Mutating a nanobody against a rhodanese domain

The target was the rhodanese domain-containing protein from Propionigenium maris: MELTKYSDIIEKQEDKFDVEKEEALRLITDPNVVVLDVRTPEEIAEVPSLVEDPLNINYYDEDFESKIEELNREGEYLVVCRSGNRSMRTCFMMEAKGFKKLYNLKDGMDGCNA

The starting binder was this nanobody, numbered sequentially along its chain: QVQLQESGGGLVQAGGSLRLSCAASGRISGINTMGWFRQAPGKEREFVTAISVINGSTNYADSVKGRFTISRDNAKNTAYLQMNSLKPEDTAVYYCAGSYFALTSREERYKYWGQGTQVTVSS

A model of the two together, with the target as the first chain:
Amino acid sequence: MELTKYSDIIEKQEDKFDVEKEEALRLITDPNVVVLDVRTPEEIAEVPSLVEDPLNINYYDEDFESKIEELNREGEYLVVCRSGNRSMRTCFMMEAKGFKKLYNLKDGMDGCNA
Amino acid sequence: QVQLQESGGGLVQAGGSLRLSCAASGRISGINTMGWFRQAPGKEREFVTAISVINGSTNYADSVKGRFTISRDNAKNTAYLQMNSLKPEDTAVYYCAGSYFALTSREERYKYWGQGTQVTVSS
Repeated sequence: MELTKYSDIIEKQEDKFDVEKEEALRLITDPNVVVLDVRTPEEIAEVPSLVEDPLNINYYDEDFESKIEELNREGEYLVVCRSGNRSMRTCFMMEAKGFKKLYNLKDGMDGCNA
Repeated sequence: QVQLQESGGGLVQAGGSLRLSCAASGRISGINTMGWFRQAPGKEREFVTAISVINGSTNYADSVKGRFTISRDNAKNTAYLQMNSLKPEDTAVYYCAGSYFALTSREERYKYWGQGTQVTVSS
């Protein structure tokens, strides 16, 4: 039995939810998709989200996880942050809690505005 | 991105009834809760009632329990507030509100708000 390298497993898992900018822009035209922006309010004020009025839950808030748990698990979420890392971690946490329709904006708002 | 439109307000005698409607449109698929708040002249806006659009659970302020009933028609994305045994102290602007969060009376959890509909109860 041959074990896969830990780094290979982690790398495949990390991109599980990733969508590129072009697909994210298509997704936000679907009225069923909720943009979940996990940046701080200050970050959103500096660089606006993909939509004018995102659902903002600050990743660094003490009650971040409990706020996520109160969301509709049947909803469809495009999760965004600055670089794609916080949003990727959020997608994995949401999947573990039974959320089913999850997308991560690869490279975050930084990549989207480049 | 979510629009809420109330209707059904008006003038009614004490002891009478009114039915308010709140139609939701736009990007509503993630909405978990629809609620009603009210604001009387010179007072802060207060929670009246809410319903989960997922499982139909409800919550009522003590002042309206037994007199008001909230219901929903998910096919029409509409919440209804049946107000019976109306009293002069029920006079207020009634606001429909929408939340991504589970059933709650906390005003700060509601992201979307209608423009309000006036309910006036005369003695």

All structures and binding outcomes here were predicted by computer, not measured.

We begin with A102->N and K111->Q in the binder's CDR3: by prediction, probably a worse binder. A102 had made a backbone hydrogen bond with target E70, while K111 had formed a salt bridge with target D53, which neutral glutamine cannot do. The variant had no reliable placement, so its new contacts were unknown.

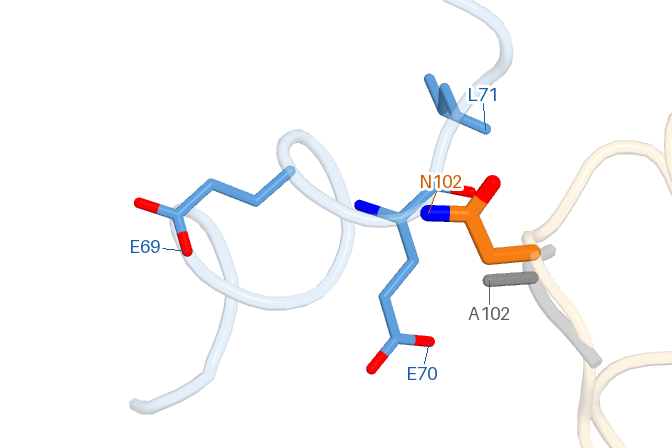
A102->N near target E69, E70 and L71, with the old side chain gray, the new one orange and target residues blue. Throughout, dashed lines are the polar contacts of just the one model drawn; the text follows the consensus of the predictions, so the two can differ.

With S29->G in CDR1 added to that same pair, A102->N and K111->Q, predicted affinity rose above the start. G29 traded serine's contacts with target N32 for a backbone hydrogen bond to target P31. N102 added hydrogen bonding to target E70's backbone, and Q111 lay against target L55. Only glycine separated this design from the previous one, perhaps by letting the loop settle differently. The trio became the current lead.

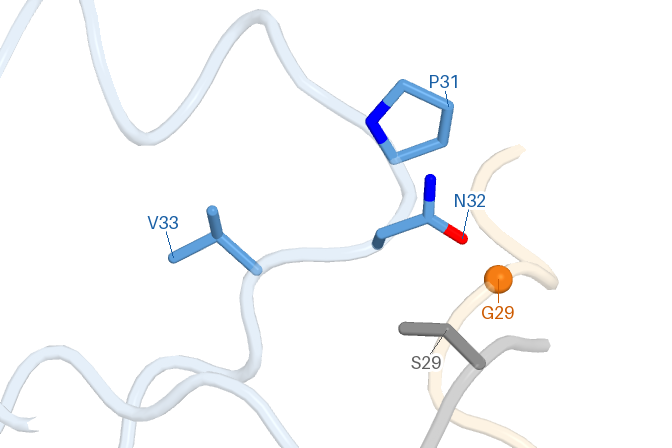
S29->G beside target P31, N32 and V33.

The modelled affinity of the G30->E, N32->S, Q111->D variant came out far behind the current lead. Binder N32 had rested on target N72, Q111 on target L55, and G30 had grazed target P31. The binding position became uncertain; adding acids against an already acidic target may have hurt.

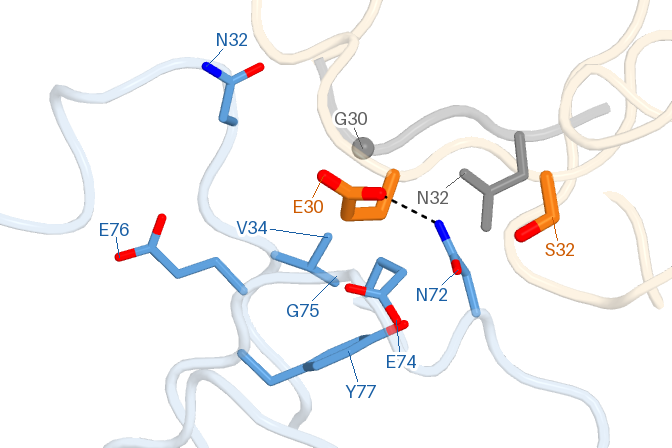
G30->E and N32->S with target N32, V34, N72 and neighbors.

I28->T in CDR1 was predicted to be affinity-neutral. Isoleucine and threonine alike only brushed target P31, suggesting that this side chain contributed little. The current lead stayed.

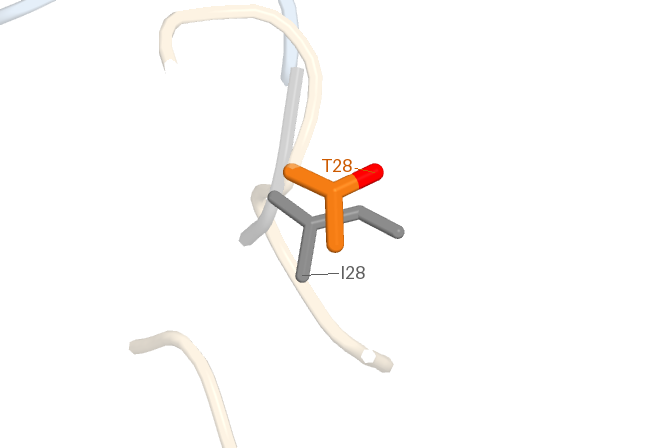
I28->T, with no target residue close enough to draw.

I54->V with F101->Q was evaluated next, and the computed call was strongly unfavorable. Position 54, in CDR2, hardly reached target N72 either way. But F101 had nestled among target L55, I57, K67, E70 and L71. Glutamine hydrogen-bonded to K67's backbone and to E70, yet let go of L55 and I57. Polar bonds were probably poor compensation for that hydrophobic contact.

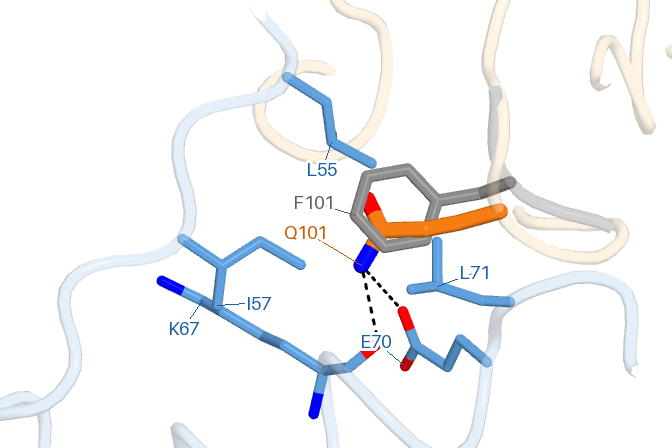
F101->Q among target L55, I57, K67, E70 and L71.

G29->K, Y100->L and Y112->L together were, in the model, probably a much worse binder. Y100 had covered target V34 and L55, Y112 had lain against target D53, and G29 had bonded to target P31. No dependable complex emerged, and I can't separate the loss of the rings from the loss of glycine.

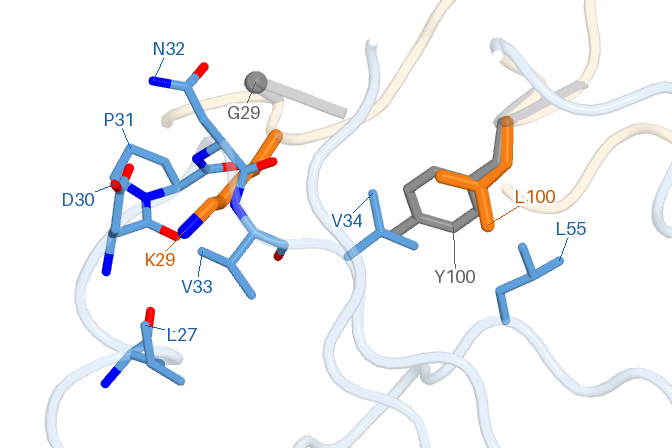
Y100->L and G29->K laid onto the earlier pose, near target P31, N32, V34 and L55.

With I28->Y, N32->Q and F101->R in the binder, expected affinity fell sharply. Position 28 had been peripheral, and binder N32 had touched target N72. The new contacts were unresolved, but arginine put a charge where a ring had met target L55, I57 and L71, making it a plausible suspect.

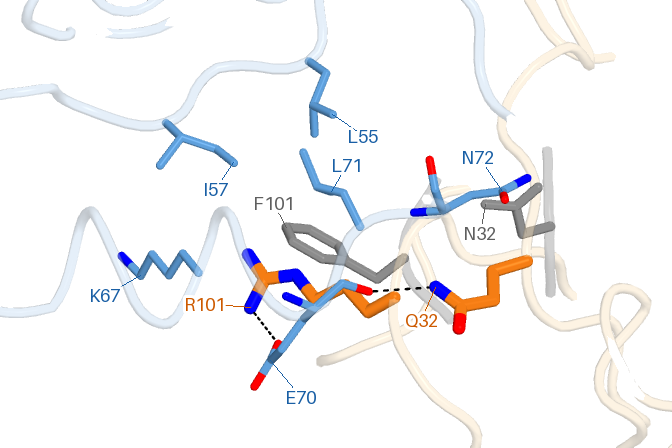
F101->R and N32->Q near target L55, I57, L71 and N72.

The predicted affinity of R27->I alone came out far behind. This CDR1 arginine had hydrogen-bonded to the backbone of target I28 and V33 and leaned on target P31. Isoleucine's side chain cannot donate hydrogen bonds, which likely explains why the model could no longer place the binder with confidence.

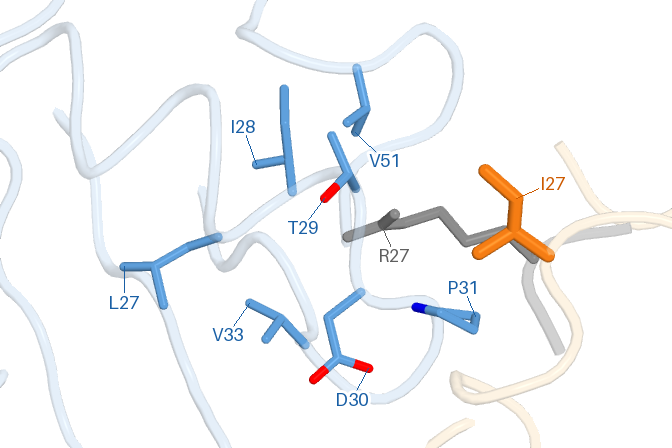
R27->I laid onto the earlier pose, near target I28, D30, P31 and V33.

The combination G29->S, I54->N and N102->K was strongly affinity-reducing in the prediction. Serine hydrogen-bonded to target P31 and N32, and position 54 remained marginal. K102 still touched target E70, but asparagine's hydrogen bonds were gone, and binder F101 slipped off target L55. Even beside a glutamate, lysine formed no salt bridge.

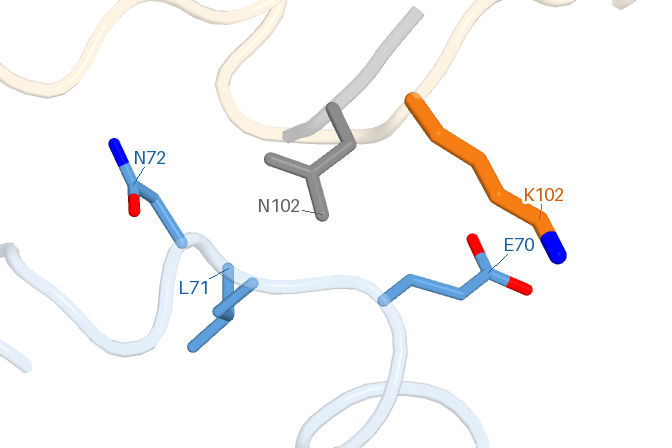
N102->K beside target E70, L71 and N72.

For the binder mutations I28->P, G29->A and R109->N, the computed verdict was strongly unfavorable. R109 had formed a salt bridge with target E70, despite sitting near the positive target K67. Asparagine removed that charge, while proline and alanine may have stiffened CDR1 beside target P31. Without a trustworthy pose, the cause stayed open.

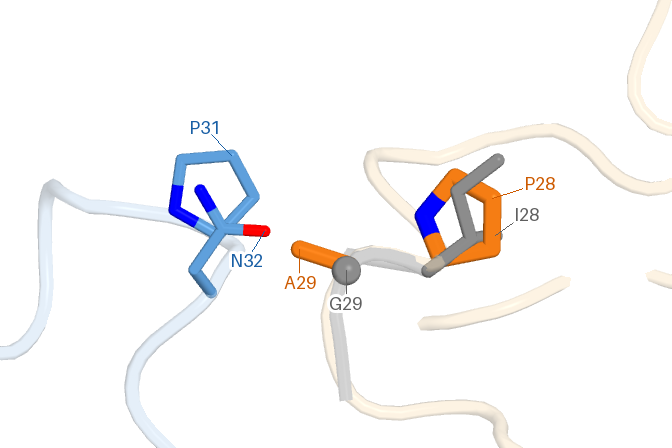
G29->A and I28->P laid onto the earlier pose, near target P31 and N32.

Next came F101->Y with R106->K: by prediction, probably a better binder. Tyrosine kept the ring's contacts with target L55, I57, K67, E70 and L71. Where R106 had scarcely reached E70, lysine made a salt bridge, and binder Q111 gained hydrogen bonds to the backbone of target D53 and P54. The bridge may have helped, though neither mutation was tested alone. Both entered the current lead.

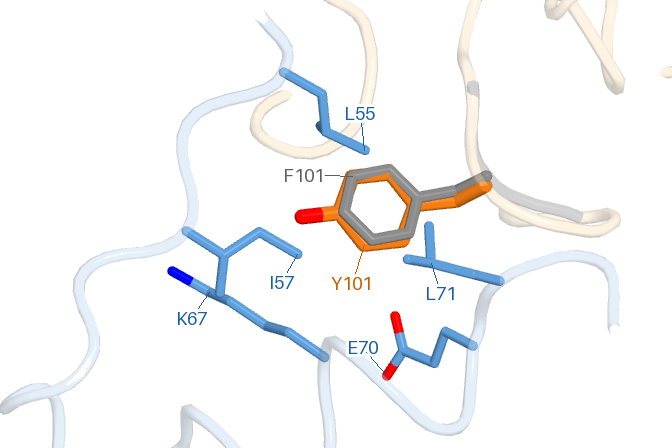
F101->Y among target L55, I57, K67, E70 and L71.

With G29->H and Y101->E, modelled affinity dropped steeply, and the docking became unreliable. Histidine added bulk where glycine had approached target P31. Glutamate replaced the ring with a negative charge, presumably ill suited to both the hydrophobic patch and neighboring target E70.

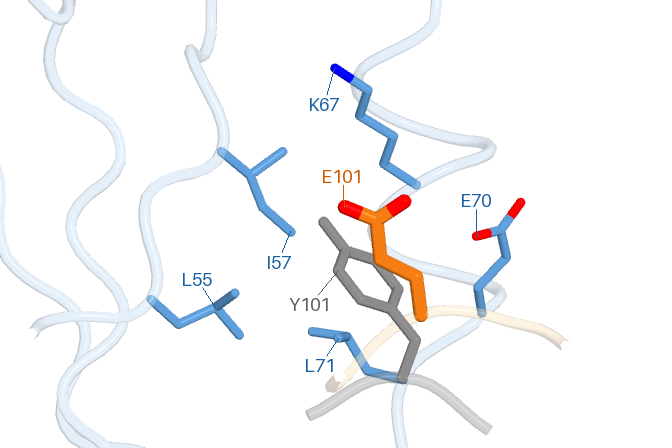
Y101->E near target L55, I57, K67, E70 and L71.

The R27->I, G29->Q, I54->T variant came out far behind in predicted affinity, with no settled binding position. I54 had offered little contact, but R27 had bonded to the backbone of target I28, D30 and V33, and G29 to target P31. R27->I had already been damaging alone, so this said little about its companions.

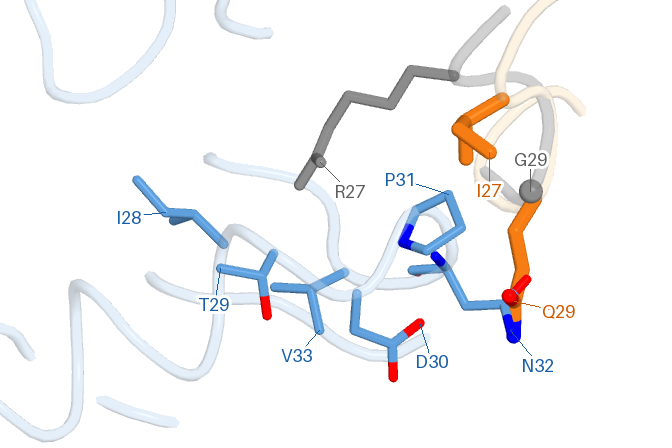
R27->I and G29->Q laid onto the earlier pose, near target I28, D30, P31 and V33.

Y112->F was computed to be affinity-enhancing. The ring stayed against target D53 but lost its hydrogen bond to that residue's backbone, as did binder Q111. In exchange, binder V2 and Y100 formed hydrogen bonds with D53, and binder I54 settled against target N72. Removing the hydroxyl apparently let its neighbors fit better. F112 joined the current lead.

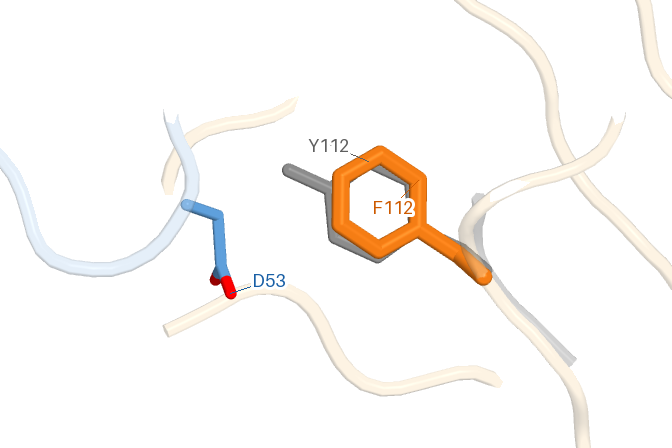
Y112->F beside target D53.

For Y100->F, N102->K and K106->R, the predicted effect was strongly unfavorable. F100 still covered target V34 and L55 but lost the hydrogen bond to target D53. K102 kept a backbone bond with target E70 but gave up asparagine's bonds to the backbone of target L71 and N72. R106 lost the E70 salt bridge. Each mutation cost a polar contact, so any could have contributed.

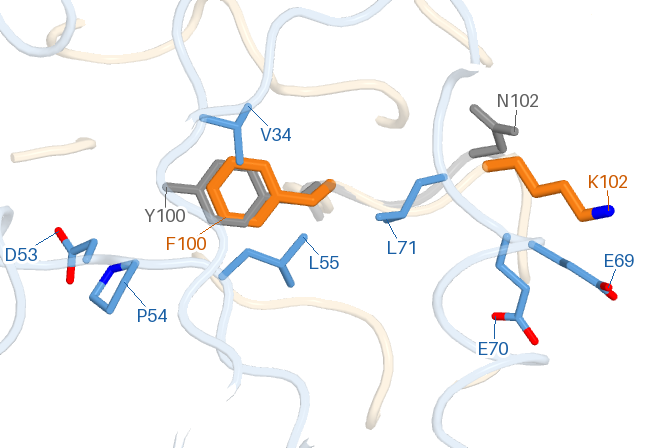
N102->K and Y100->F near target V34, D53, L55, E70 and L71.

G30->N, Y101->R and N102->R were, in the model, probably a much worse binder. G30 had made a backbone bond with target P31, Y101 had filled the hydrophobic patch, and N102 had gripped target E70 through N72. No credible arrangement was found. Long, charged arginines may have suited neither CDR3 site.

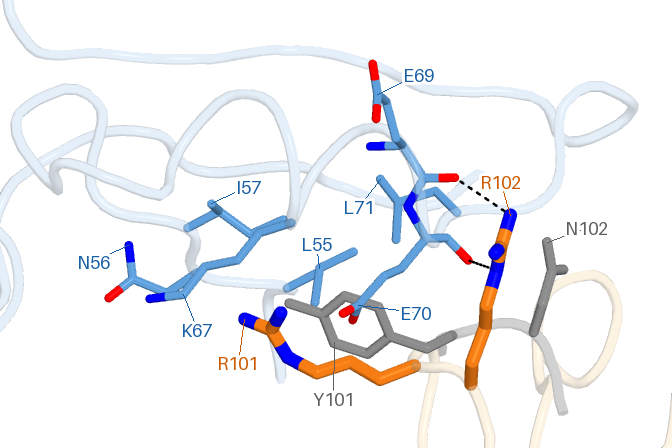
Y101->R and N102->R near target L55, I57, E70 and L71.

With Q111->Y, expected affinity fell a long way. Glutamine had hydrogen-bonded to the backbone of target P54. Tyrosine instead lay on target L55 and bonded to target N56's backbone, while binder I54 drew away from target N72. That exchange doesn't readily explain so large a drop.

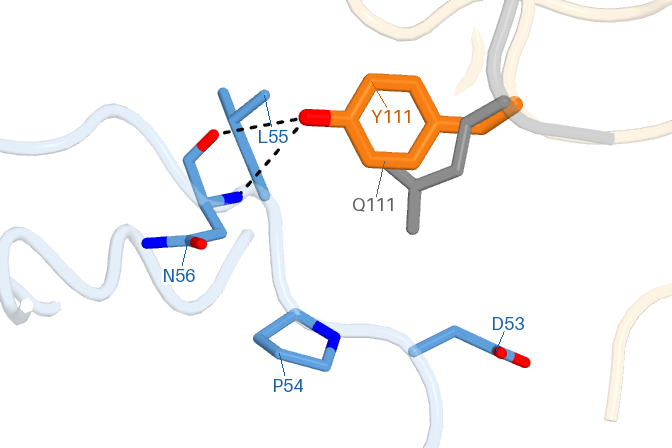
Q111->Y near target D53, P54, L55 and N56.

The best design overall carried S29->G, F101->Y, A102->N, R106->K, K111->Q and Y112->F. It was predicted to bind far better than the start, with a confidently modelled interface: QVQLQESGGGLVQAGGSLRLSCAASGRIGGINTMGWFRQAPGKEREFVTAISVINGSTNYADSVKGRFTISRDNAKNTAYLQMNSLKPEDTAVYYCAGSYYNLTSKEERYQFWGQGTQVTVSS

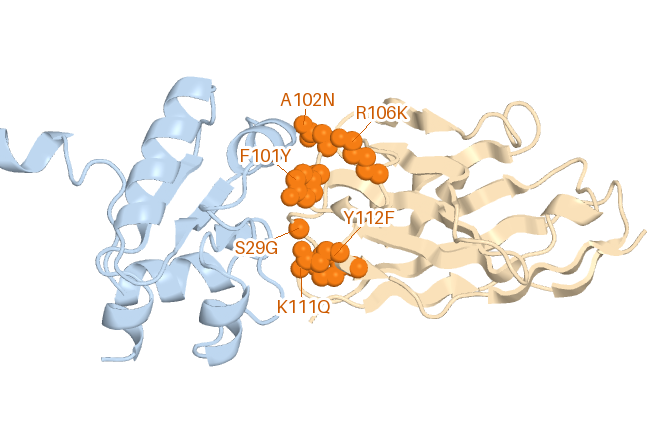
The final complex, with the target pale blue, the binder pale orange and side chains that differ from the start as orange spheres.

So what did this target want? The predictions favored a binder that met its exposed loop backbone with hydrogen bonds and its hydrophobic patch with rings. In CDR1, that meant R27 reaching the backbone of target I28, D30 and V33, with glycines at 29 and 30 close to target P31. Binder position 28 tolerated threonine.

In CDR3, they favored Y100 over target V34 and L55, and an aromatic at 101 against target L55, I57 and L71. Alongside G29, they favored N102 bonding to the target's E70 to N72 backbone and Q111 reaching target P54. K106 and R109 supplied positive charge for target E70, and phenylalanine was preferred to tyrosine at 112, beside target D53.

The clearest mutations to avoid, on these predictions, were R27->I and Q111->Y. Designs with glutamine or a charge at 101, a long basic residue at 102, or a replacement for either CDR1 glycine also fared badly, though those warnings came from mutations made in combination.